Q: The target is DEBR0S4_13102g1_1 from Saccharomycetales, possibly just one domain of it: MEPPTKKVKRRRNNDPSKQLSEEEKKLHHIQSEHRRREQIRSTFDRLVEIVPDLTANEKRSELTVITKTTSYIEKLREQNKRLVDLAQKKGIPMEKSVIKS

The starting minibinder is: VKLSLKELIEELINLTYSIYESYIAEYKKSGEKNSKASKRYLKKLKKLFKKIKRLWKELEEEEEEEEEQ

The predicted pose of the binder on its target:
């Protein structure tokens, strides 16, 4: 029972480049999972350092950290837009796209 | 170390995808018991992802405006 579906791959693809692609995808998945775990830890530690107002309990919740990080980004973008707009009105050059602490 | 807004948003997108995939894996593992809470969590992640993607697009538009200046 092997109907051709969208996910059906001709596993018998004897094209060497196609076989390499499938092995590359498998390696990519394994490497992606390791990198994902490393990125999660690294990014989480970074976010906890960068985002203000995270309580100890909030730092334990990935959803909360992401939610507050998103809110913080929106706040920074709005502040940056205000500063750039103000600088343009007064002719003051400013660095853009830089997060200031 | 400075982090540009674009780089921060990019990392948030990657992090959100990673957490979303991890949560789906846990949901499949225990979804029969706590599926409603898991659905709400996934819904919140999806909302956050949409918001982050929107911020990414807005940032790209801002960069194009800066180049014109």

A: All structures and binding effects here are computational predictions, with no experimental measurements behind them.

Q: In the model, does the binder mutant L5Q+S18L tighten or loosen the complex?

A: Neither, so the start remains the current lead. These first-helix mutations swap polar and hydrophobic character, but neither design settles into a reliable pose whose contacts could be read.

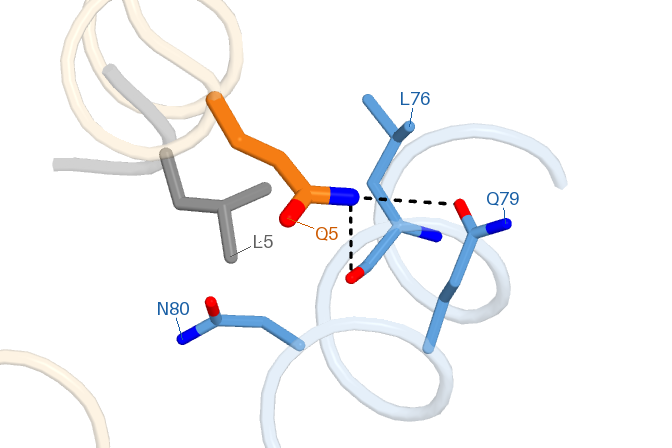
L5Q near target L76, Q79 and N80, with the old binder overlaid on the new pose (old side chain gray, new orange, target blue). Here and below, any dashes link polar atoms that lie close in one sampled model; the text counts only contacts that most of the models share.

Q: What is the predicted verdict on Y41E+E62Q?

A: Neutral. Moving a negative charge along the binder's second helix leaves the pose uncertain, and neither mutation is kept.

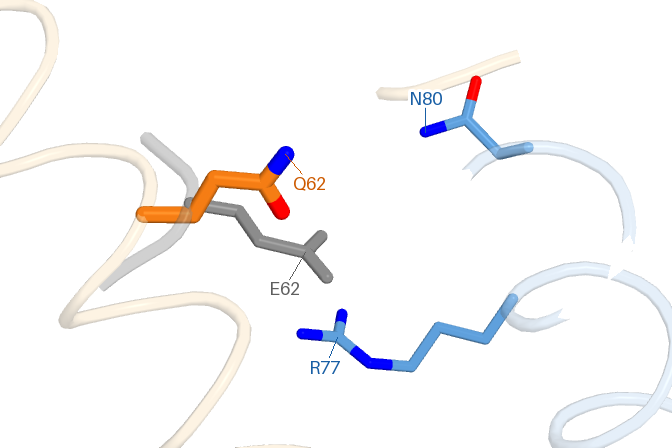
E62Q near target R77 and N80, with the old binder overlaid on the new pose.

Q: Does V1Q+E11M undermine the current lead's predicted binding?

A: No, it improves it greatly and becomes the current lead. A defined pose emerges, with the binder's terminal Q1 making a backbone hydrogen bond to target S101, and its first-helix M11 resting against target T43, R46 and L47. Methionine plausibly suits this partly hydrophobic patch better than charged glutamate, though the two mutations share the credit.

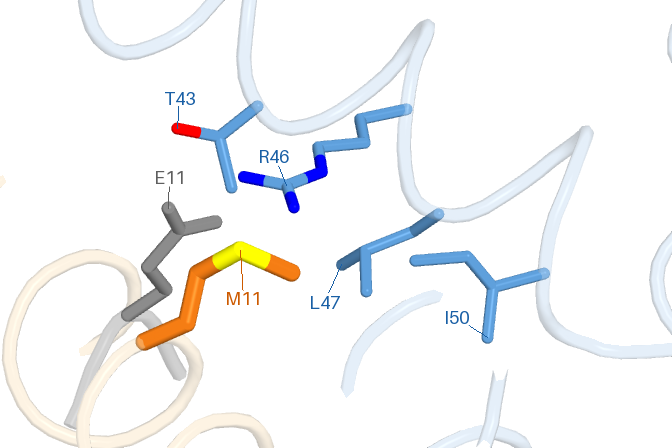
E11M beside target T43, R46, L47 and I50.

Q: Does K44M+L59Q gain or lose predicted affinity?

A: It gains, and becomes the current lead. On the binder's second helix, M44 meets target L63 as lysine did, but without a charge beside that hydrophobic residue. Q59 hydrogen-bonds to target R77, where leucine had no lasting contact. Either change could be responsible.

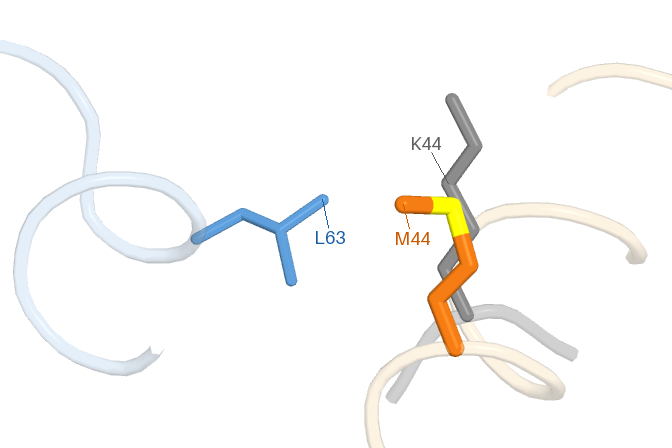
K44M beside target L63.

Q: What is the predicted consequence of L8M+Y20T?

A: Decline. In the first helix, M8 touches target I50, Y72 and I73 just as leucine did, and position 20 stays off the interface. Elsewhere, binder L5 loses target I73 and T16 loses target I66, while other contacts form. No clear cause stands out.

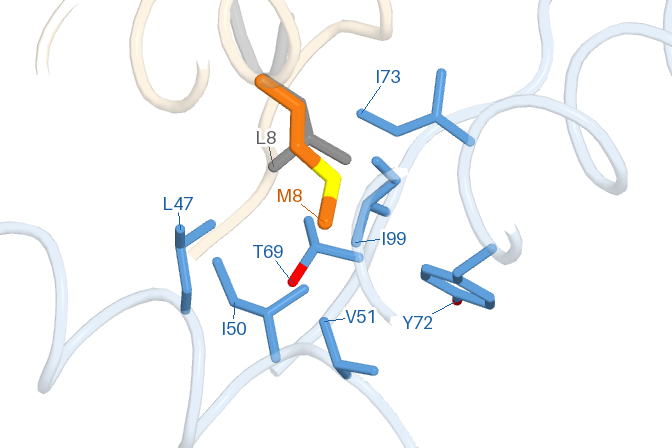
L8M among target L47, I50, Y72 and I73.

Q: Does K2Y+L12V tighten or loosen the modelled complex?

A: Neither, and the current lead stays. Y2, in the binder's opening loop, newly reaches target V98 and K100. In the first helix, the shorter V12 keeps target T69 but loses I66 and T70. Gain and loss may cancel.

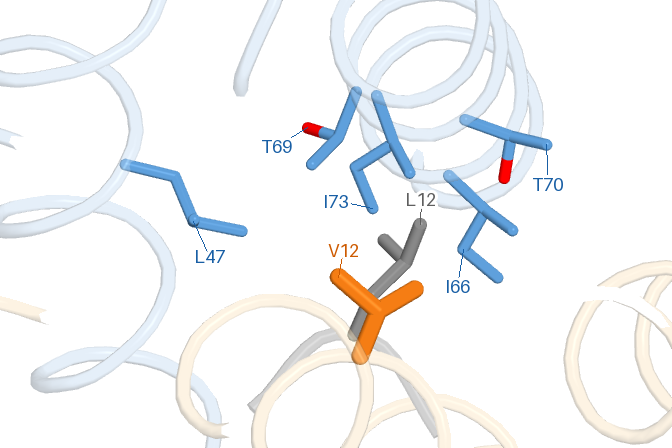
L12V near target I66, T69 and T70.

Q: What is the predicted verdict on M11H+I19T?

A: Detrimental. Binder H11 keeps target T43 but loses R46 and L47, while T19, further along the helix, loses target I40. Both mutations put more polar side chains on the contact face, which probably covers the target's hydrophobic surface less well.

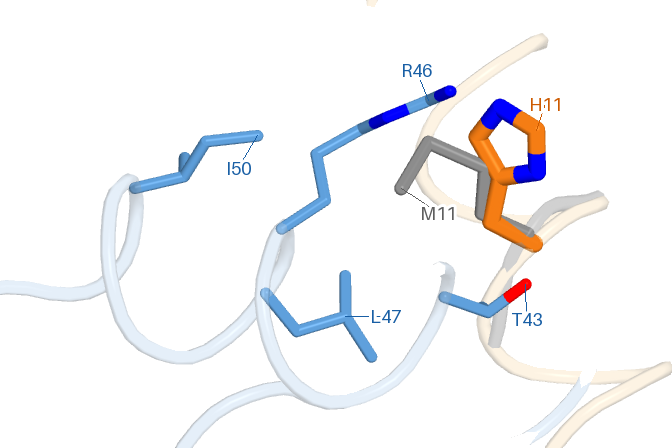
M11H near target T43, R46 and L47.

Q: Does Y17I+L48F undermine the current lead in the model?

A: No, it keeps pace without replacing it. Binder position 17 stays clear of the target. On the second helix, F48 adds target L63 to leucine's contact with I66, so an aromatic ring seems tolerated, without evident benefit.

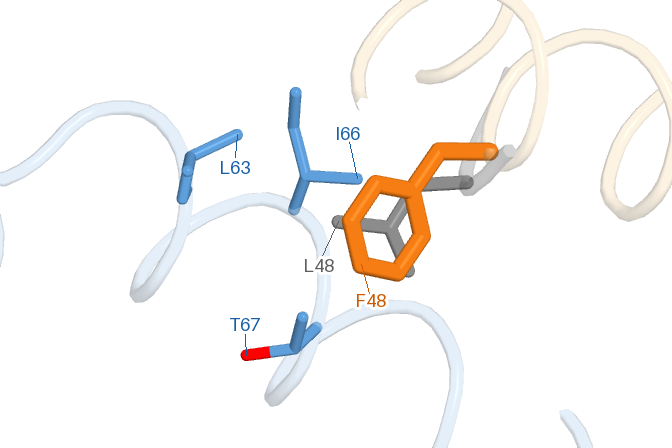
L48F beside target L63, I66 and T67.

Q: Does W56H+E66Y gain or lose predicted affinity?

A: Neither, so it is set aside. Both positions lie late in the binder's second helix, with no persistent target contact before or after. A new salt bridge from binder E67 to target K96 brings no net gain.

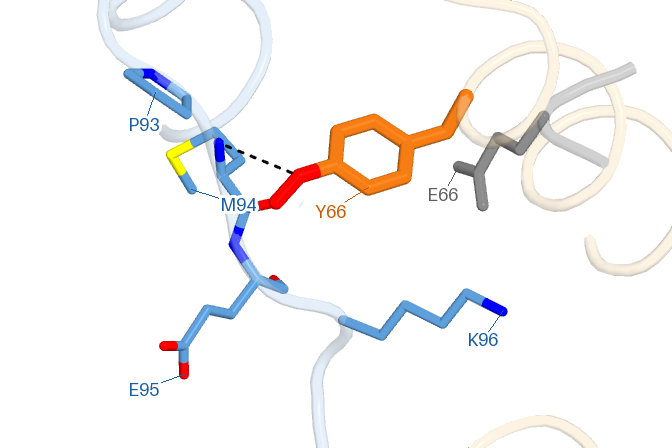
E66Y near target P93, M94, E95 and K96.

Q: What verdict describes the predicted effect of L48R+K53H+L55W?

A: Decline, and a steep one. On the second helix, R48 keeps target I66 and hydrogen-bonds to T67, while position 53 remains uninvolved. W55 spreads from target E74 onto T70, I73 and R77, but binder L5, M11 and T16 lose contacts. A charge against hydrophobic I66, or tryptophan's bulk, may disturb the fit.

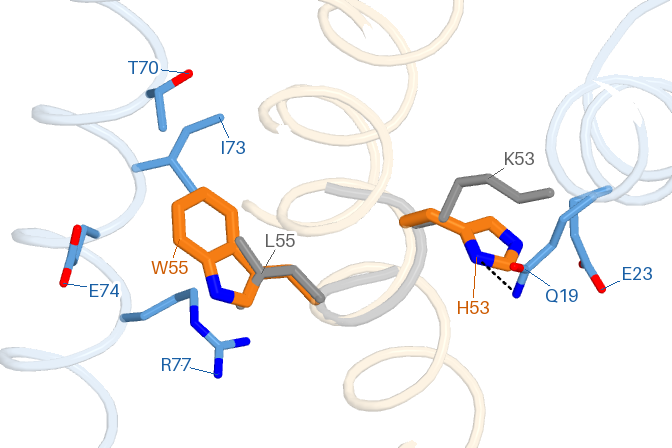
L55W and K53H with target T70, I73, E74 and R77, the old binder overlaid on the new pose.

Q: Does L3W+L45E+E62A tighten or loosen the computed complex?

A: It loosens it greatly. In the opening loop, W3 lies against target I50, L76, I99 and K100, where leucine only grazed R46 and I50. On the second helix, E45 puts a charge near target I66, and A62 gives up the salt bridge to target R77. These could outweigh the added contact, though tryptophan itself may also be at fault.

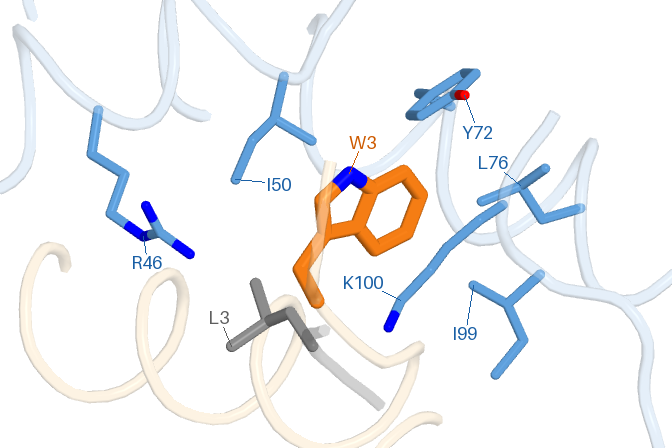
L3W among target I50, L76, I99 and K100.

Q: What is the predicted verdict on I9V+L12E?

A: Strongly detrimental. Binder V9 retains target I73. E12 keeps leucine's partners, target I66, T69 and T70, adds I73 and hydrogen-bonds to T70. Burying a carboxylate between isoleucines probably costs more than hydrogen bonding repays, although I9V may contribute.

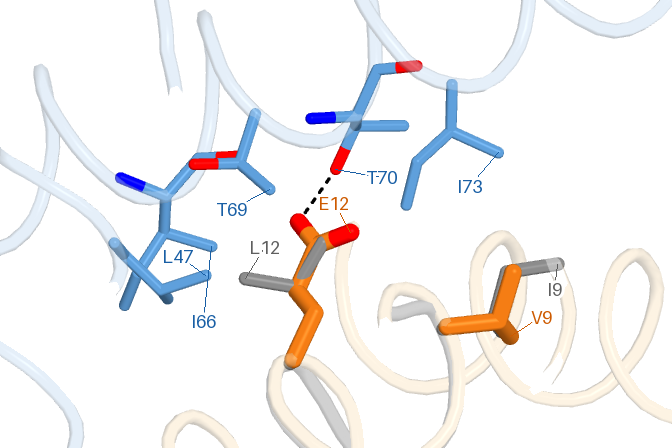
L12E and I9V near target I66, T69, T70 and I73.

Q: Does E10F+I19M undermine the current lead's predicted binding?

A: No, it holds level and is not adopted. Binder position 10 remains out of contact, and M19 preserves isoleucine's contacts with target I40, E62 and I66. Another sizeable hydrophobic residue appears acceptable there.

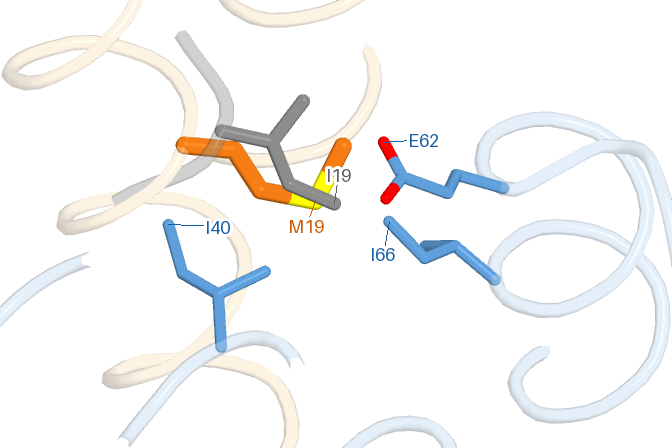
I19M beside target I40, E62 and I66.

Q: Does M11L+T16L gain or lose predicted affinity?

A: It loses. Binder L16 meets target I66 as threonine did, but L11, like histidine earlier, keeps only target T43. This suggests methionine's reach toward target R46 and L47 matters beyond simple hydrophobicity, though neither replacement appears alone.

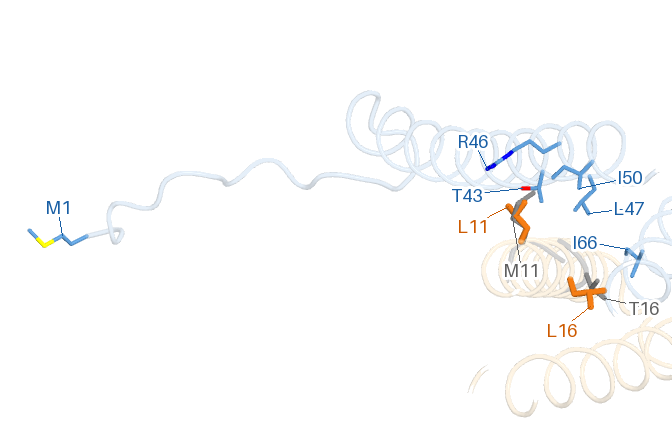
M11L and T16L near target T43, R46, L47 and I66.

Q: What is the predicted consequence of L12V+I13Y?

A: None, so the current lead stands. Binder V12 again loses target T70, this time touching L47, I66 and T69, while position 13 stays outside the interface. Position 12 seems to tolerate a smaller hydrophobic residue far better than a charge.

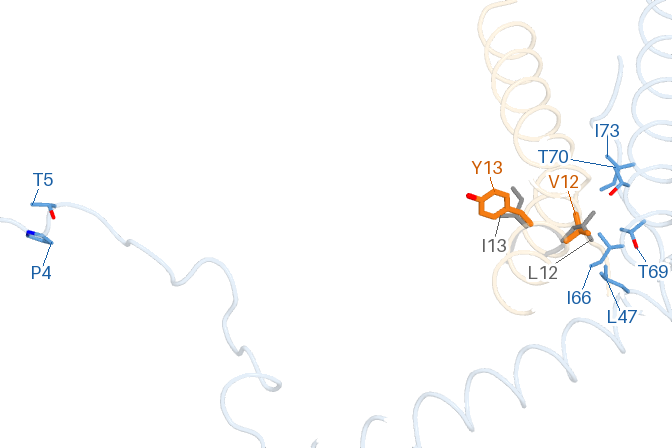
L12V and I13Y with target L47, I66, T69 and T70.

Q: Does K2S+L15F+L55I tighten or loosen the modelled complex?

A: It tightens it and becomes the current lead. In the first helix, F15 keeps leucine's contacts with target I40, T43 and F44 and extends to L47 and I66. Binder S2 only brushes target V98 and I99, and I55 retains target E74. Fuller filling of a hydrophobic pocket by the ring is a plausible reason, but the three mutations are not separated.

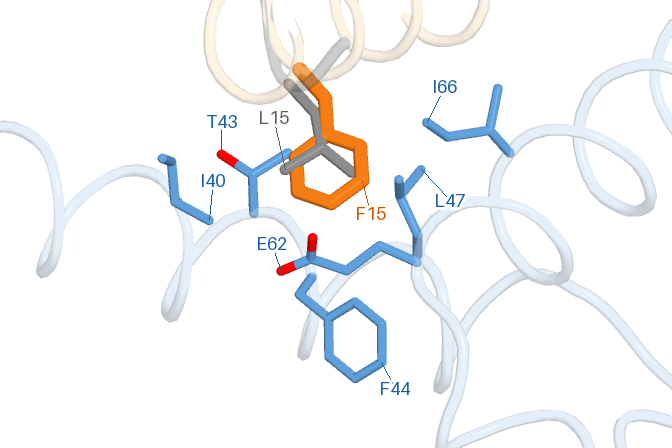
L15F among target I40, T43, F44, L47 and I66.

Q: What is the predicted verdict on L3I+E58K?

A: Neutral, so neither is kept. Binder I3 preserves leucine's backbone hydrogen bond and contact with target I99, and adds I50. On the second helix, K58 forfeits the salt bridge to target R77, which is either dispensable or offset by the loop change.

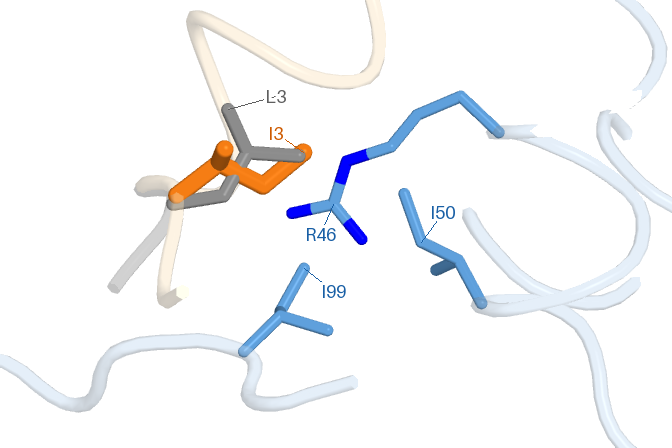
L3I near target R46, I50 and I99.

Q: Which design is best overall?

A: The one carrying V1Q+K2S+E11M+L15F+K44M+L55I+L59Q, predicted to bind far better than the start, with a confidently modelled interface: QSLSLKELIEMLINFTYSIYESYIAEYKKSGEKNSKASKRYLKMLKKLFKKIKRIWKEQEEEEEEEEEQ

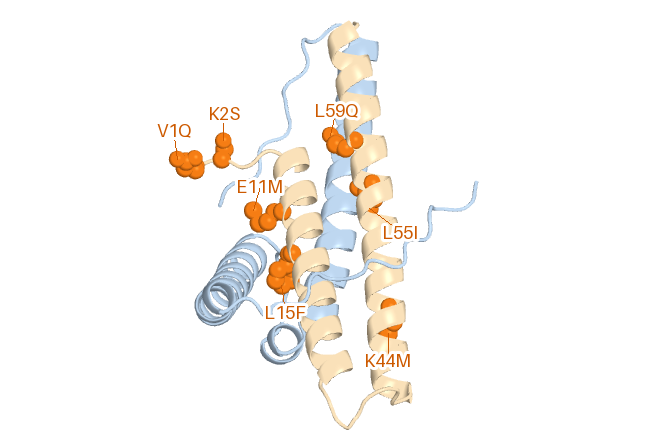
The final complex, with the target pale blue, the binder pale orange and side chains that differ from the start as orange spheres.

Q: What does this target want from a binder?

A: The predictions favor a largely hydrophobic first-helix face. That means leucine at 8 against target I50, Y72 and I73, and long, flexible methionine at 11 across target T43, R46 and L47. It also means leucine or valine at 12, phenylalanine at 15 between target I40, F44, L47 and I66, and isoleucine or methionine at 19.

On the second helix, they favor hydrophobic residues at 44, 45 and 48 around target L63 and I66, and a moderate-sized one at 55. Polar partners belong further along, with binder Q59 and E62 meeting target R77. The opening loop pairs through its backbone with target I99 and S101.

The patterns to avoid, all inferred from combined mutations, are charges at binder positions 12, 45 and 48, less far-reaching or more polar side chains at 11 and 19, tryptophan at 3 or 55, and loss of the glutamate at 62. Extra contacts and hydrogen bonds alone do not ensure better predicted binding.